Researcher: The target is an MmcQ/YjbR family DNA-binding protein from Propionibacteriales: MSDSAPSTTELIMDLLARVRRICHSLPEVTERGDDTIAFSVHGRGFAVFWPDWFSDPRPSVWCKAPPGVQEELIEADPERFFRPAWHSRFGWIGVRLEPPPAPDDWSELTAMLETAYRLVAPKKLTRQPPPRE

The starting nanobody, numbered sequentially along its chain, is: QVQLQESGGGLVQAGGSLRLSCTYSGQTFTILNLGWFRQAPGKERETVATIRVSDGSTQYADAVKGRFTISRDNAKDTVYLEMNSLKPEDTAVYYCASVARDSSDIFSRNWGQGTQVTVSS

The two are predicted to dock like this:
């Protein structure tokens, strides 16, 4: 790069801002953290933004996935999707955000985050239609 | 939140050895991963070594393989980094970190304050 435009830190902050907008468009989402940013609804976590991971410096989002979806995504695109280090029994999938996602990839991530939210949200919130994009 | 405290840093001559310690404590949590990282002046923080709690498996940066050993003492809630054959290139602030999951399936990474290691030629 770089780019003469954003530094690595600026890129990570832009990616986080996009993930924040998606998650906070969902009802009653809260966030916490200062290094990793965790998103939850009524105390149940559904996604975490990672600016980097130990041996992988690329930013990622980890989110809950329905049964079987994790393996399908990884087989289809192992450069974008991965198993977070210890967690197959937790039902989570990792999504790499470097290189930065194309618009279609952002749409896919948005749908994945909405699904993750619905897997953990209280029933009264999931009986309502999803928020518009 | 997990709280971490490093100790054991200092000044050592090249070829020497140090052992870093990191005690972890805090609120309700399940620790999933522990690790040591380092940051030299003007450089980005980099991974040195990690250990997975569930099976004890370890990973090391190429630059430290064969010289550094990460280990864990469950009884003392402590993770160690044994550093042998130290080189001036190992000079950095060393940080301990954990990844933990609470009962609400929320993950967090927590960092210690760091301990300085200086290796003189």
């Amino acid at each position: 790069m770089s780019d003469s435009a954003p530094s690595t830190t600026e890129l990570i902050m832009d990616l986080l801002a996009r993930v924040r907008r998606i998650c906070h468009s969902l009802p009653e989402v809260t966030e916490r953290g200062d290094d990793t940013i965790a998103f939850s609804v009524h105390g149940r976590g559904f996604a975490v933004f990672w600016p980097d991971w130990f041996s992988d410096p690329r930013p990622s989002v980890w989110c809950k996935a329905p049964p079987g979806v994790q393996e399908e995504l990884i087989e289809a695109d192992p450069e974008r999707f991965f198993r977070p280090a210890w967690h197959s029994r937790f039902g989570w999938i990792g999504v790499r955000l470097e290189p930065p996602p194309a618009p279609d990839d952002w749409s896919e991530l948005t749908a994945m985050l909405e699904t993750a939210y619905r897997l953990v949200a209280p029933k009264k919130l999931t009986r309502q239609p999803p928020p518009r994009e | 939140q997990v709280q971490l405290q490093e100790s054991g840093g200092g000044l050592v001559q090249a070829g020497g050895s140090l052992r870093l310690s990191c005690t972890y404590s805090g609120q309700t949590f399940t620790i999933l991963n522990l690790g040591w990282f380092r940051q030299a002046p003007g450089k980005e923080r980099e991974t040195v070594a990690t250990i997975r709690v569930s099976d004890g498996s370890t990973q090391y940066a190429d630059a430290v393989k064969g010289r550094f050993t990460i280990s864990r003492d469950n009884a003392k809630d402590t993770v160690y980094l044994e550093m042998n054959s130290l080189k001036p290139e190992d000079t950095a602030v060393y940080y301990c970190a954990s990844v933990a999951r609470d009962s609400s399936d929320i993950f967090s990474r927590n960092w210690g304050q760091g301990t300085q290691v200086t290796v003189s030629s």

Modeller: Every structure and binding outcome here is a computational prediction, not an assay result.

Researcher: Does the N33D, V53G mutant bind more tightly than the starting nanobody?

Modeller: Yes, it is predicted to, and it becomes the working design. In CDR1, Asp33 keeps asparagine's contact with target Phe54 but leaves Trp86, while position 53 in CDR2 makes no lasting contact either way. In CDR3, Asp105 gains a salt bridge to target Lys64 and packing against Trp92, although Asp102 loses its bridge to target Arg32. Neither substitution can be credited alone.

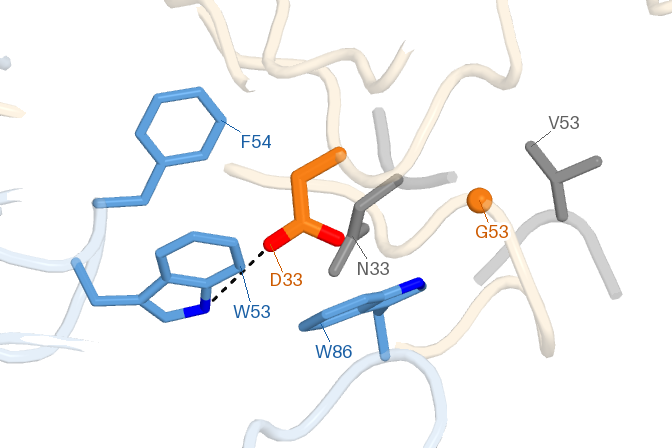
N33D and V53G, with old side chains gray, new ones orange, and target Trp53, Phe54 and Trp86 blue. Only one of the repeated predictions is pictured each time, with dashes for its possible hydrogen bonds; the text goes by what most predictions agree on, which may be fewer bonds.

Researcher: How would you classify D105H: enhancing, neutral or detrimental?

Modeller: Strongly detrimental to predicted affinity. Asp105 pairs with target Lys64 and rests against Trp92, whereas the histidine mutant cannot be placed reliably. Losing the negative charge beside the lysine is a likely cause.

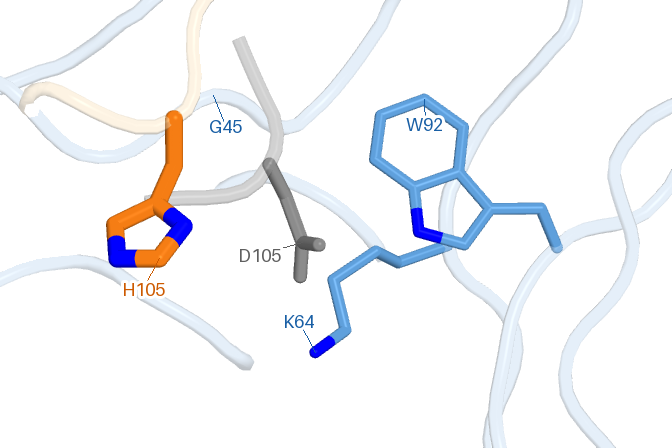
D105H with target Gly45, Lys64 and Trp92.

Researcher: Tell me what S54D with R109Y does to affinity.

Modeller: It lowers predicted affinity sharply. Binder Ser54 only grazes target Trp86, but Arg109 in CDR3 bridges target Asp35 and Asp52. The mutant has no dependable binding geometry. Tyrosine cannot replace those charge pairs, though the added aspartate may also matter.

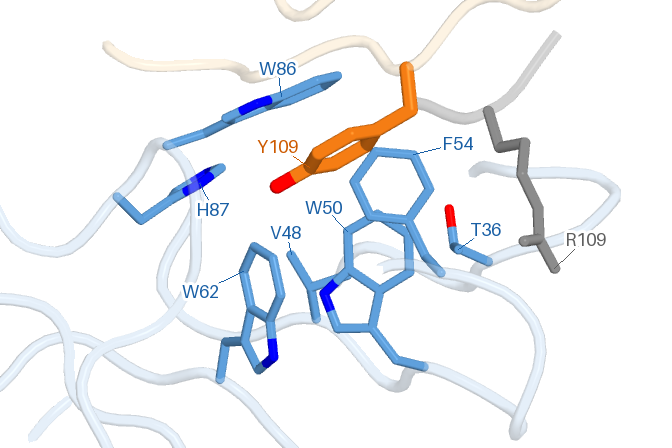
R109Y with target Thr36, Trp50, Phe54 and Trp86.

Researcher: Is D33N with I106A neutral for binding?

Modeller: No, it is predicted to be very detrimental. In the working design, Asp33 lies against target Phe54, and Ile106 against target Ser40 and Gly43. No convincing complex emerges for the mutant, so contacts cannot apportion the loss.

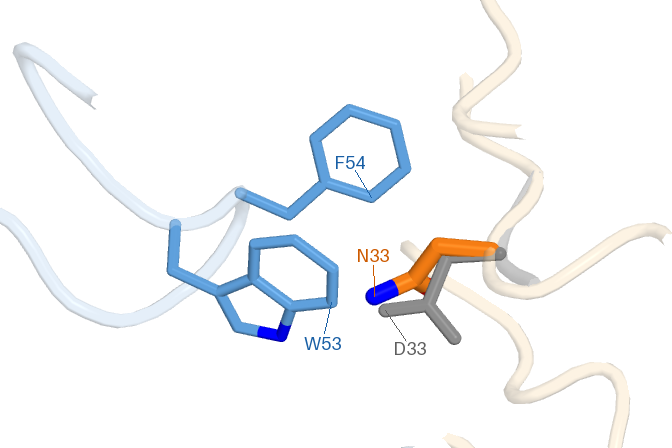
D33N, overlaid on the earlier design's pose, with target Trp53 and Phe54.

Researcher: Should D105G, I106L and S108T go into affinity maturation?

Modeller: No, together they seem to undermine modelled binding. Gly105 gives up target Lys64 and Trp92. Leu106 shifts onto target Ala38, Gly45, Val48 and Trp92, while Thr108 makes only glancing contacts. The new packing apparently fails to compensate for what is lost.

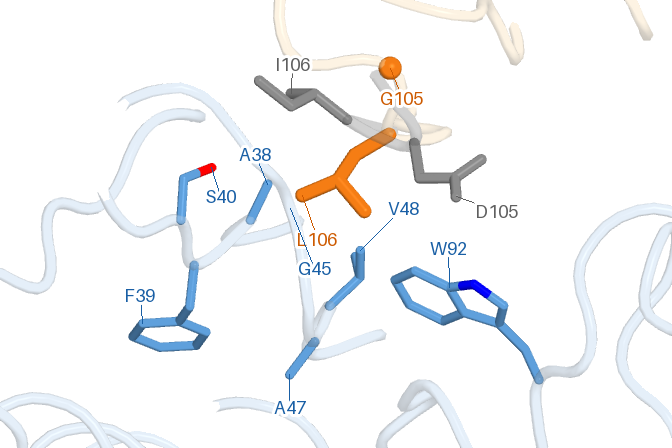
I106L and D105G with target Ala38, Gly45, Val48 and Trp92.

Researcher: Does the T50L, R109Y mutant bind more tightly than the working design?

Modeller: No, far less tightly, by prediction. Thr50 in CDR2 normally touches target Phe54, and the mutant's placement is uncertain. Both mutants containing R109Y fare badly, which points toward the missing bridges to target Asp35 and Asp52.

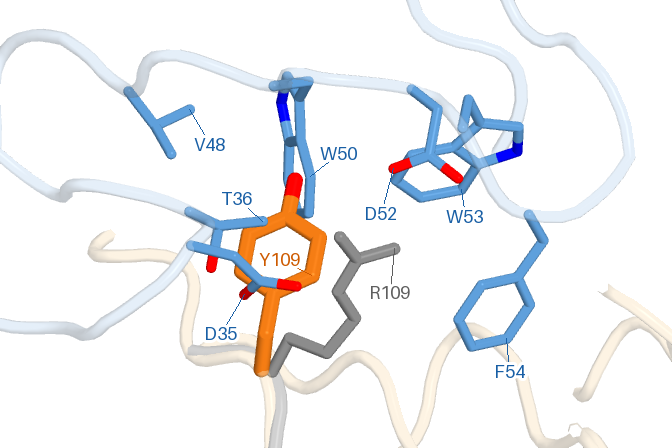
R109Y, overlaid on the earlier design's pose, with target Asp35, Asp52 and Phe54.

Researcher: Is L32M enhancing, neutral or detrimental?

Modeller: Detrimental, in the prediction. Both side chains meet target Trp86, but with methionine, binder Asp105 loses its packing on target Trp92, and Phe107 leaves target Val48. A flexible chain in CDR1 may support CDR3 less well.

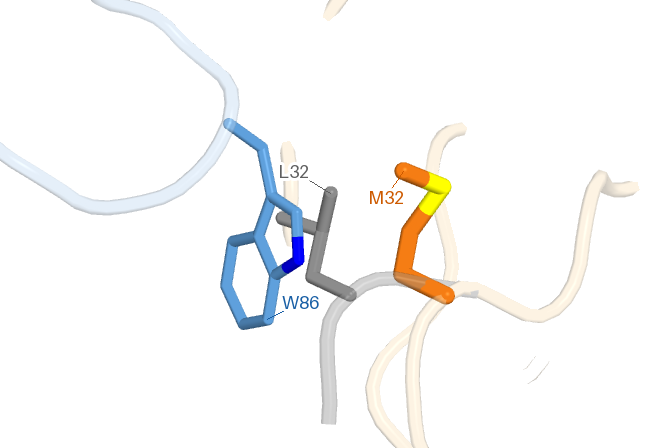
L32M with target Trp86.

Researcher: What do V99L, S104D and R109M do to affinity?

Modeller: They greatly lower computed affinity, leaving no trustworthy complex. Val99 ordinarily sits against target Trp50, Trp53 and Phe54, and Ser104 pairs backbone to backbone with target Gly45. Met109 retains much of arginine's length without its charge, a plausible but unisolated cause.

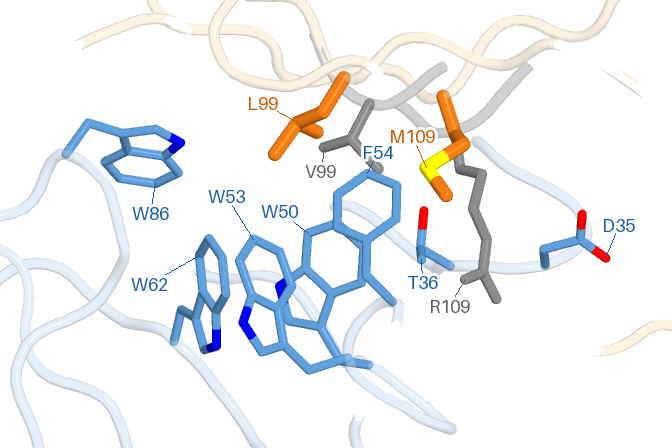
R109M and V99L with target Asp35, Trp50, Trp53 and Phe54.

Researcher: Is the combination of L32V, G35L and I106V neutral?

Modeller: No, it weakens predicted binding. Val32 still meets target Trp86, but Val106 only brushes target Arg32 and Ala38. Leu35 reaches target Phe54, while binder Asp33, Phe37 and Thr47 all lose hold of that residue. Gly35 may leave room that the ring needs.

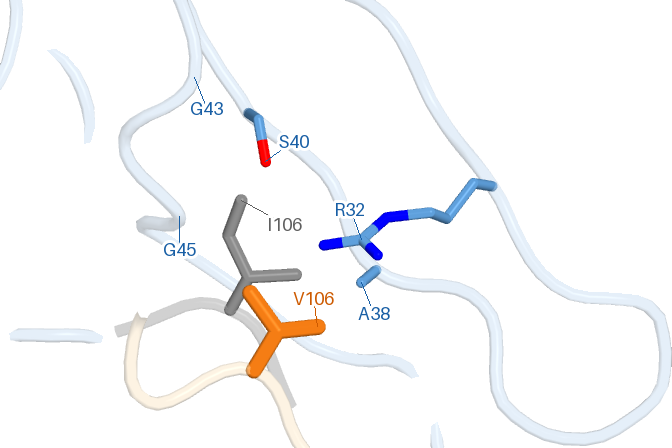
I106V with target Arg32, Ala38, Ser40 and Gly43.

Researcher: Does V99W belong in affinity maturation?

Modeller: No, it is expected to undermine binding. Tryptophan keeps target Trp50 and Trp53 but trades Phe54 for Trp86. Binder Asp33 also leaves target Phe54, and Phe107 leaves target Trp62, suggesting that the double ring disturbs its neighbours.

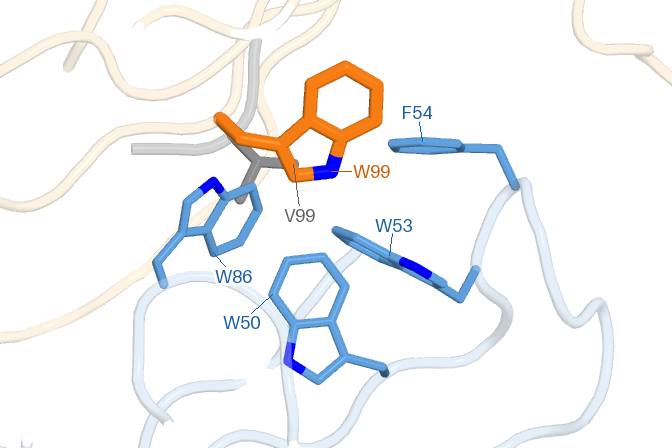
V99W with target Trp50, Trp53, Phe54 and Trp86.

Researcher: Do A97V, I106V and R109Q give tighter binding?

Modeller: No, predicted binding is much weaker. Ala97 contacts target Phe54 beforehand, and Ile106 contacts target Ser40 and Gly43, but the new contacts are unresolved. Gln109 could form hydrogen bonds, yet cannot balance the target's two aspartates, which probably contributes.

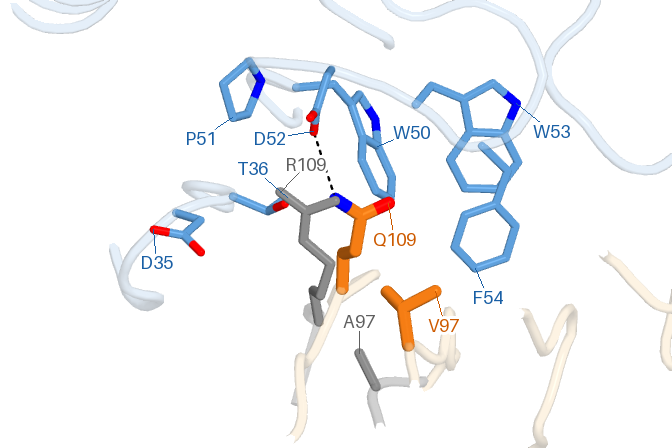
R109Q and A97V with target Asp35, Asp52 and Phe54.

Researcher: Classify the effect of R101S with I106F.

Modeller: Detrimental to modelled affinity. Ser101 loses arginine's contact with target Phe90. Phe106 keeps target Ser40 and Gly43 and adds Arg32 and Gly45, while binder Asp102 bridges to target Arg32. Given those gains, the contacts do not readily explain the decline.

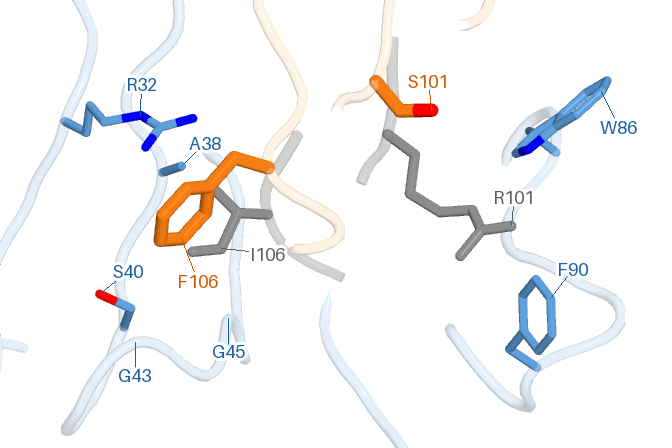
I106F and R101S with target Arg32, Ser40, Gly43 and Phe90.

Researcher: Tell me how Q59M, V99L and I106N affect affinity.

Modeller: They lower it, as computed. Met59 replaces a hydrogen bond to target Ser55 with simple packing. Leu99 exchanges target Trp53 and Phe54 for Trp62 and Trp86, and Asn106 hydrogen-bonds to the target backbone at Gly43 and Gly45. Any of these trades could be responsible.

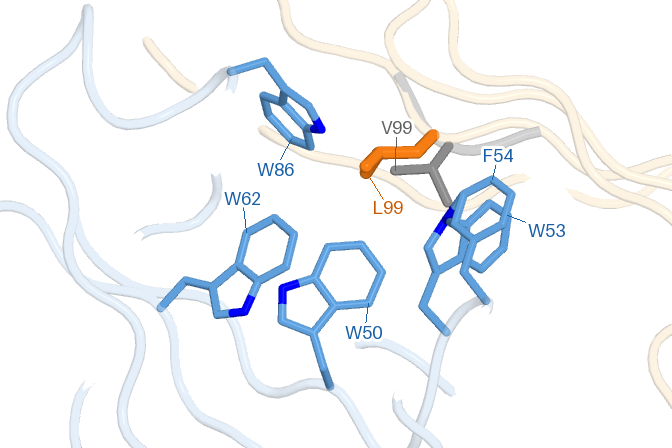
V99L with target Trp50, Trp53, Phe54, Trp62 and Trp86.

Researcher: Are V99F, S104N and D105E together neutral?

Modeller: Yes, predicted binding is about the same, and the working design stays. Phe99 contacts target Trp50, Phe54, Trp62 and Trp86. Asn104 preserves the backbone bond to target Gly45, while Glu105 keeps the bridge to target Lys64 and hydrogen-bonds to Trp92. Either acid seems acceptable there, at least in this combination.

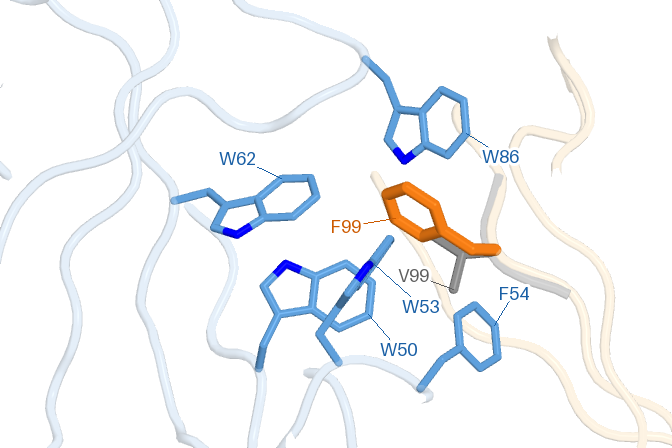
V99F with target Trp50, Phe54, Trp62 and Trp86.

Researcher: Should V99A go into affinity maturation?

Modeller: Yes, it boosts predicted binding and joins the working design. Alanine retains valine's contacts with target Trp50, Trp53 and Phe54, and binder Leu32 now reaches target Trp62, although Asp105 loses its bridge to target Lys64. The smaller side chain may let the surrounding rings settle closer.

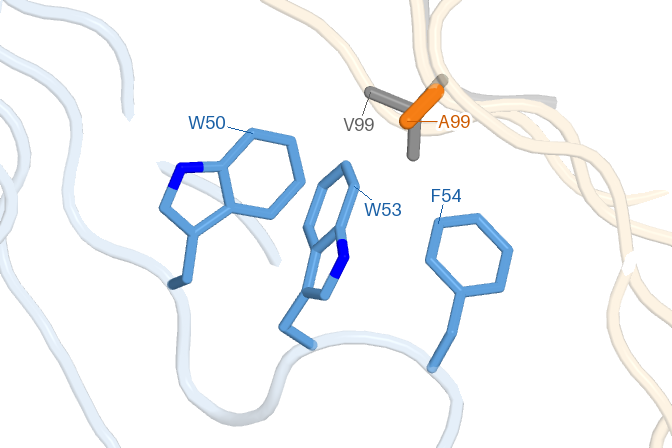
V99A with target Trp50, Trp53 and Phe54.

Researcher: Does adding L32F, D33N and R101T tighten binding?

Modeller: Yes, according to the prediction, and all three carry forward. Phe32 keeps target Trp53, Trp62 and Trp86 and adds Ala85, a setting that should suit an aromatic ring. Asn33 loses a hydrogen bond to target Trp53 but still lies against it and Phe54. Thr101 rests on target Trp86, which arginine only skimmed. No substitution is isolated, but D33N, previously in a poor mutant, is evidently tolerated here.

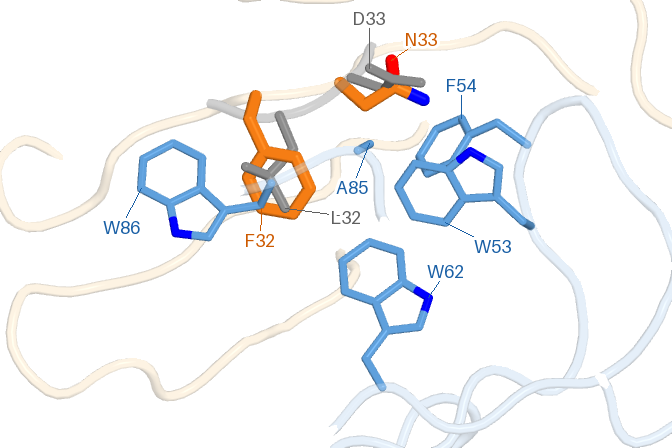
L32F and D33N with target Trp53, Phe54, Trp62, Ala85 and Trp86.

Researcher: Are G35Y, A97M and D105Y enhancing, neutral or detrimental?

Modeller: Severely detrimental to predicted binding, with no credible placement. In the working design, Gly35 and Ala97 lie by target Phe54, and Asp105 again bridges to target Lys64. Crowding the ring, removing the charge, or both could explain it.

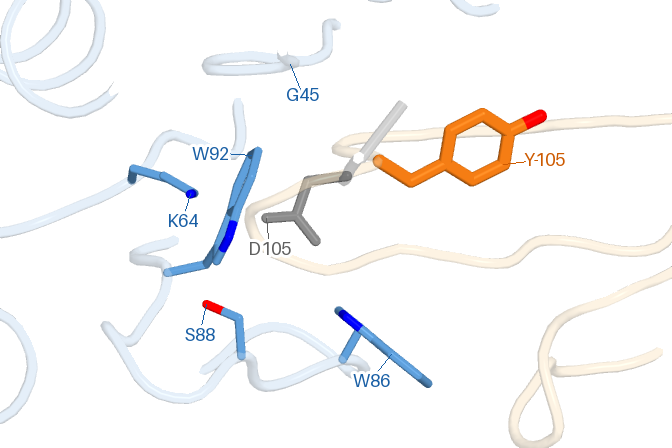
D105Y, overlaid on the earlier design's pose, with target Lys64 and Trp92.

Researcher: What does A99L with R109F do to affinity?

Modeller: Predicted affinity falls steeply, and the bound arrangement is unclear. Ala99 fits against target Trp53 and Phe54, while Arg109 bridges target Asp35 and Asp52. Phenylalanine offers packing but no charge, and leucine's extra bulk may add to the loss.

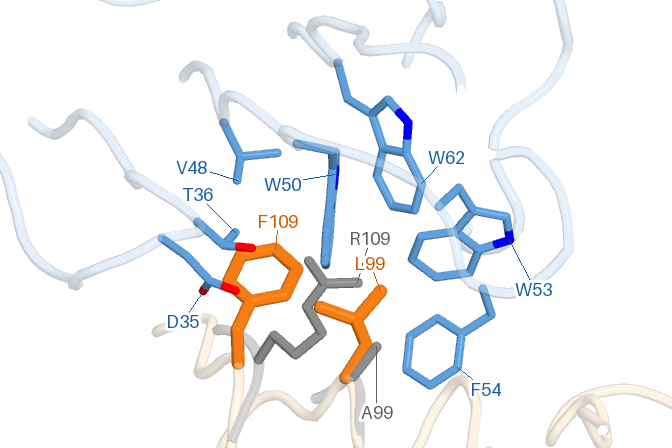
R109F and A99L, overlaid on the earlier design's pose, with target Asp35, Trp50, Trp53 and Phe54.

Researcher: Which design is best overall?

Modeller: The one carrying L32F, V53G, V99A and R101T, with position 33 back to asparagine. It is predicted to bind far better than the start, with a confidently modelled interface: QVQLQESGGGLVQAGGSLRLSCTYSGQTFTIFNLGWFRQAPGKERETVATIRGSDGSTQYADAVKGRFTISRDNAKDTVYLEMNSLKPEDTAVYYCASAATDSSDIFSRNWGQGTQVTVSS

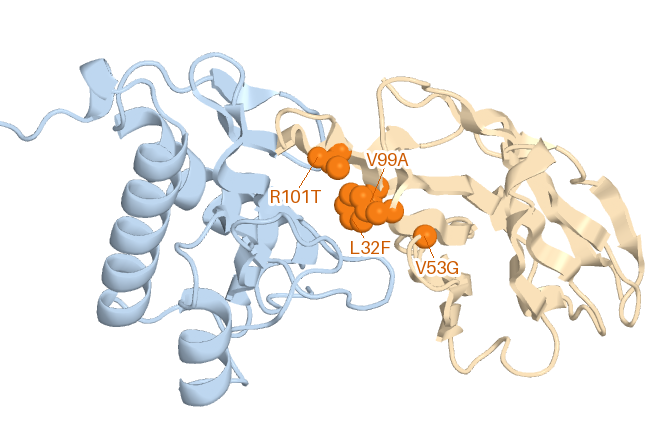
The final complex, with the target pale blue, the binder pale orange, and side chains that differ from the start as orange spheres.

Researcher: What does this target want from a binder?

Modeller: The predictions favor close packing around its aromatic residues, supported by charge pairs. Binder Phe32 and Phe107 both meet target Trp62 and Trp86. Asn33, Phe37, Thr47, Thr50, Ala97 and Ala99 surround target Phe54, and alanine does better than valine or tryptophan at 99.

They also favor arginine at 109 for target Asp35 and Asp52, and an acid at 105 for target Lys64. Hydrogen bonds from binder Gln59, Ser104 and Trp111 complete the site.

They argue against removing either charge, although Arg109 is only ever replaced alongside other substitutions. Methionine at 32 is disfavored and, less certainly, so are bulk at 35 or 97 and replacements for Ile106. Extra contacts alone are no guarantee of better predicted binding.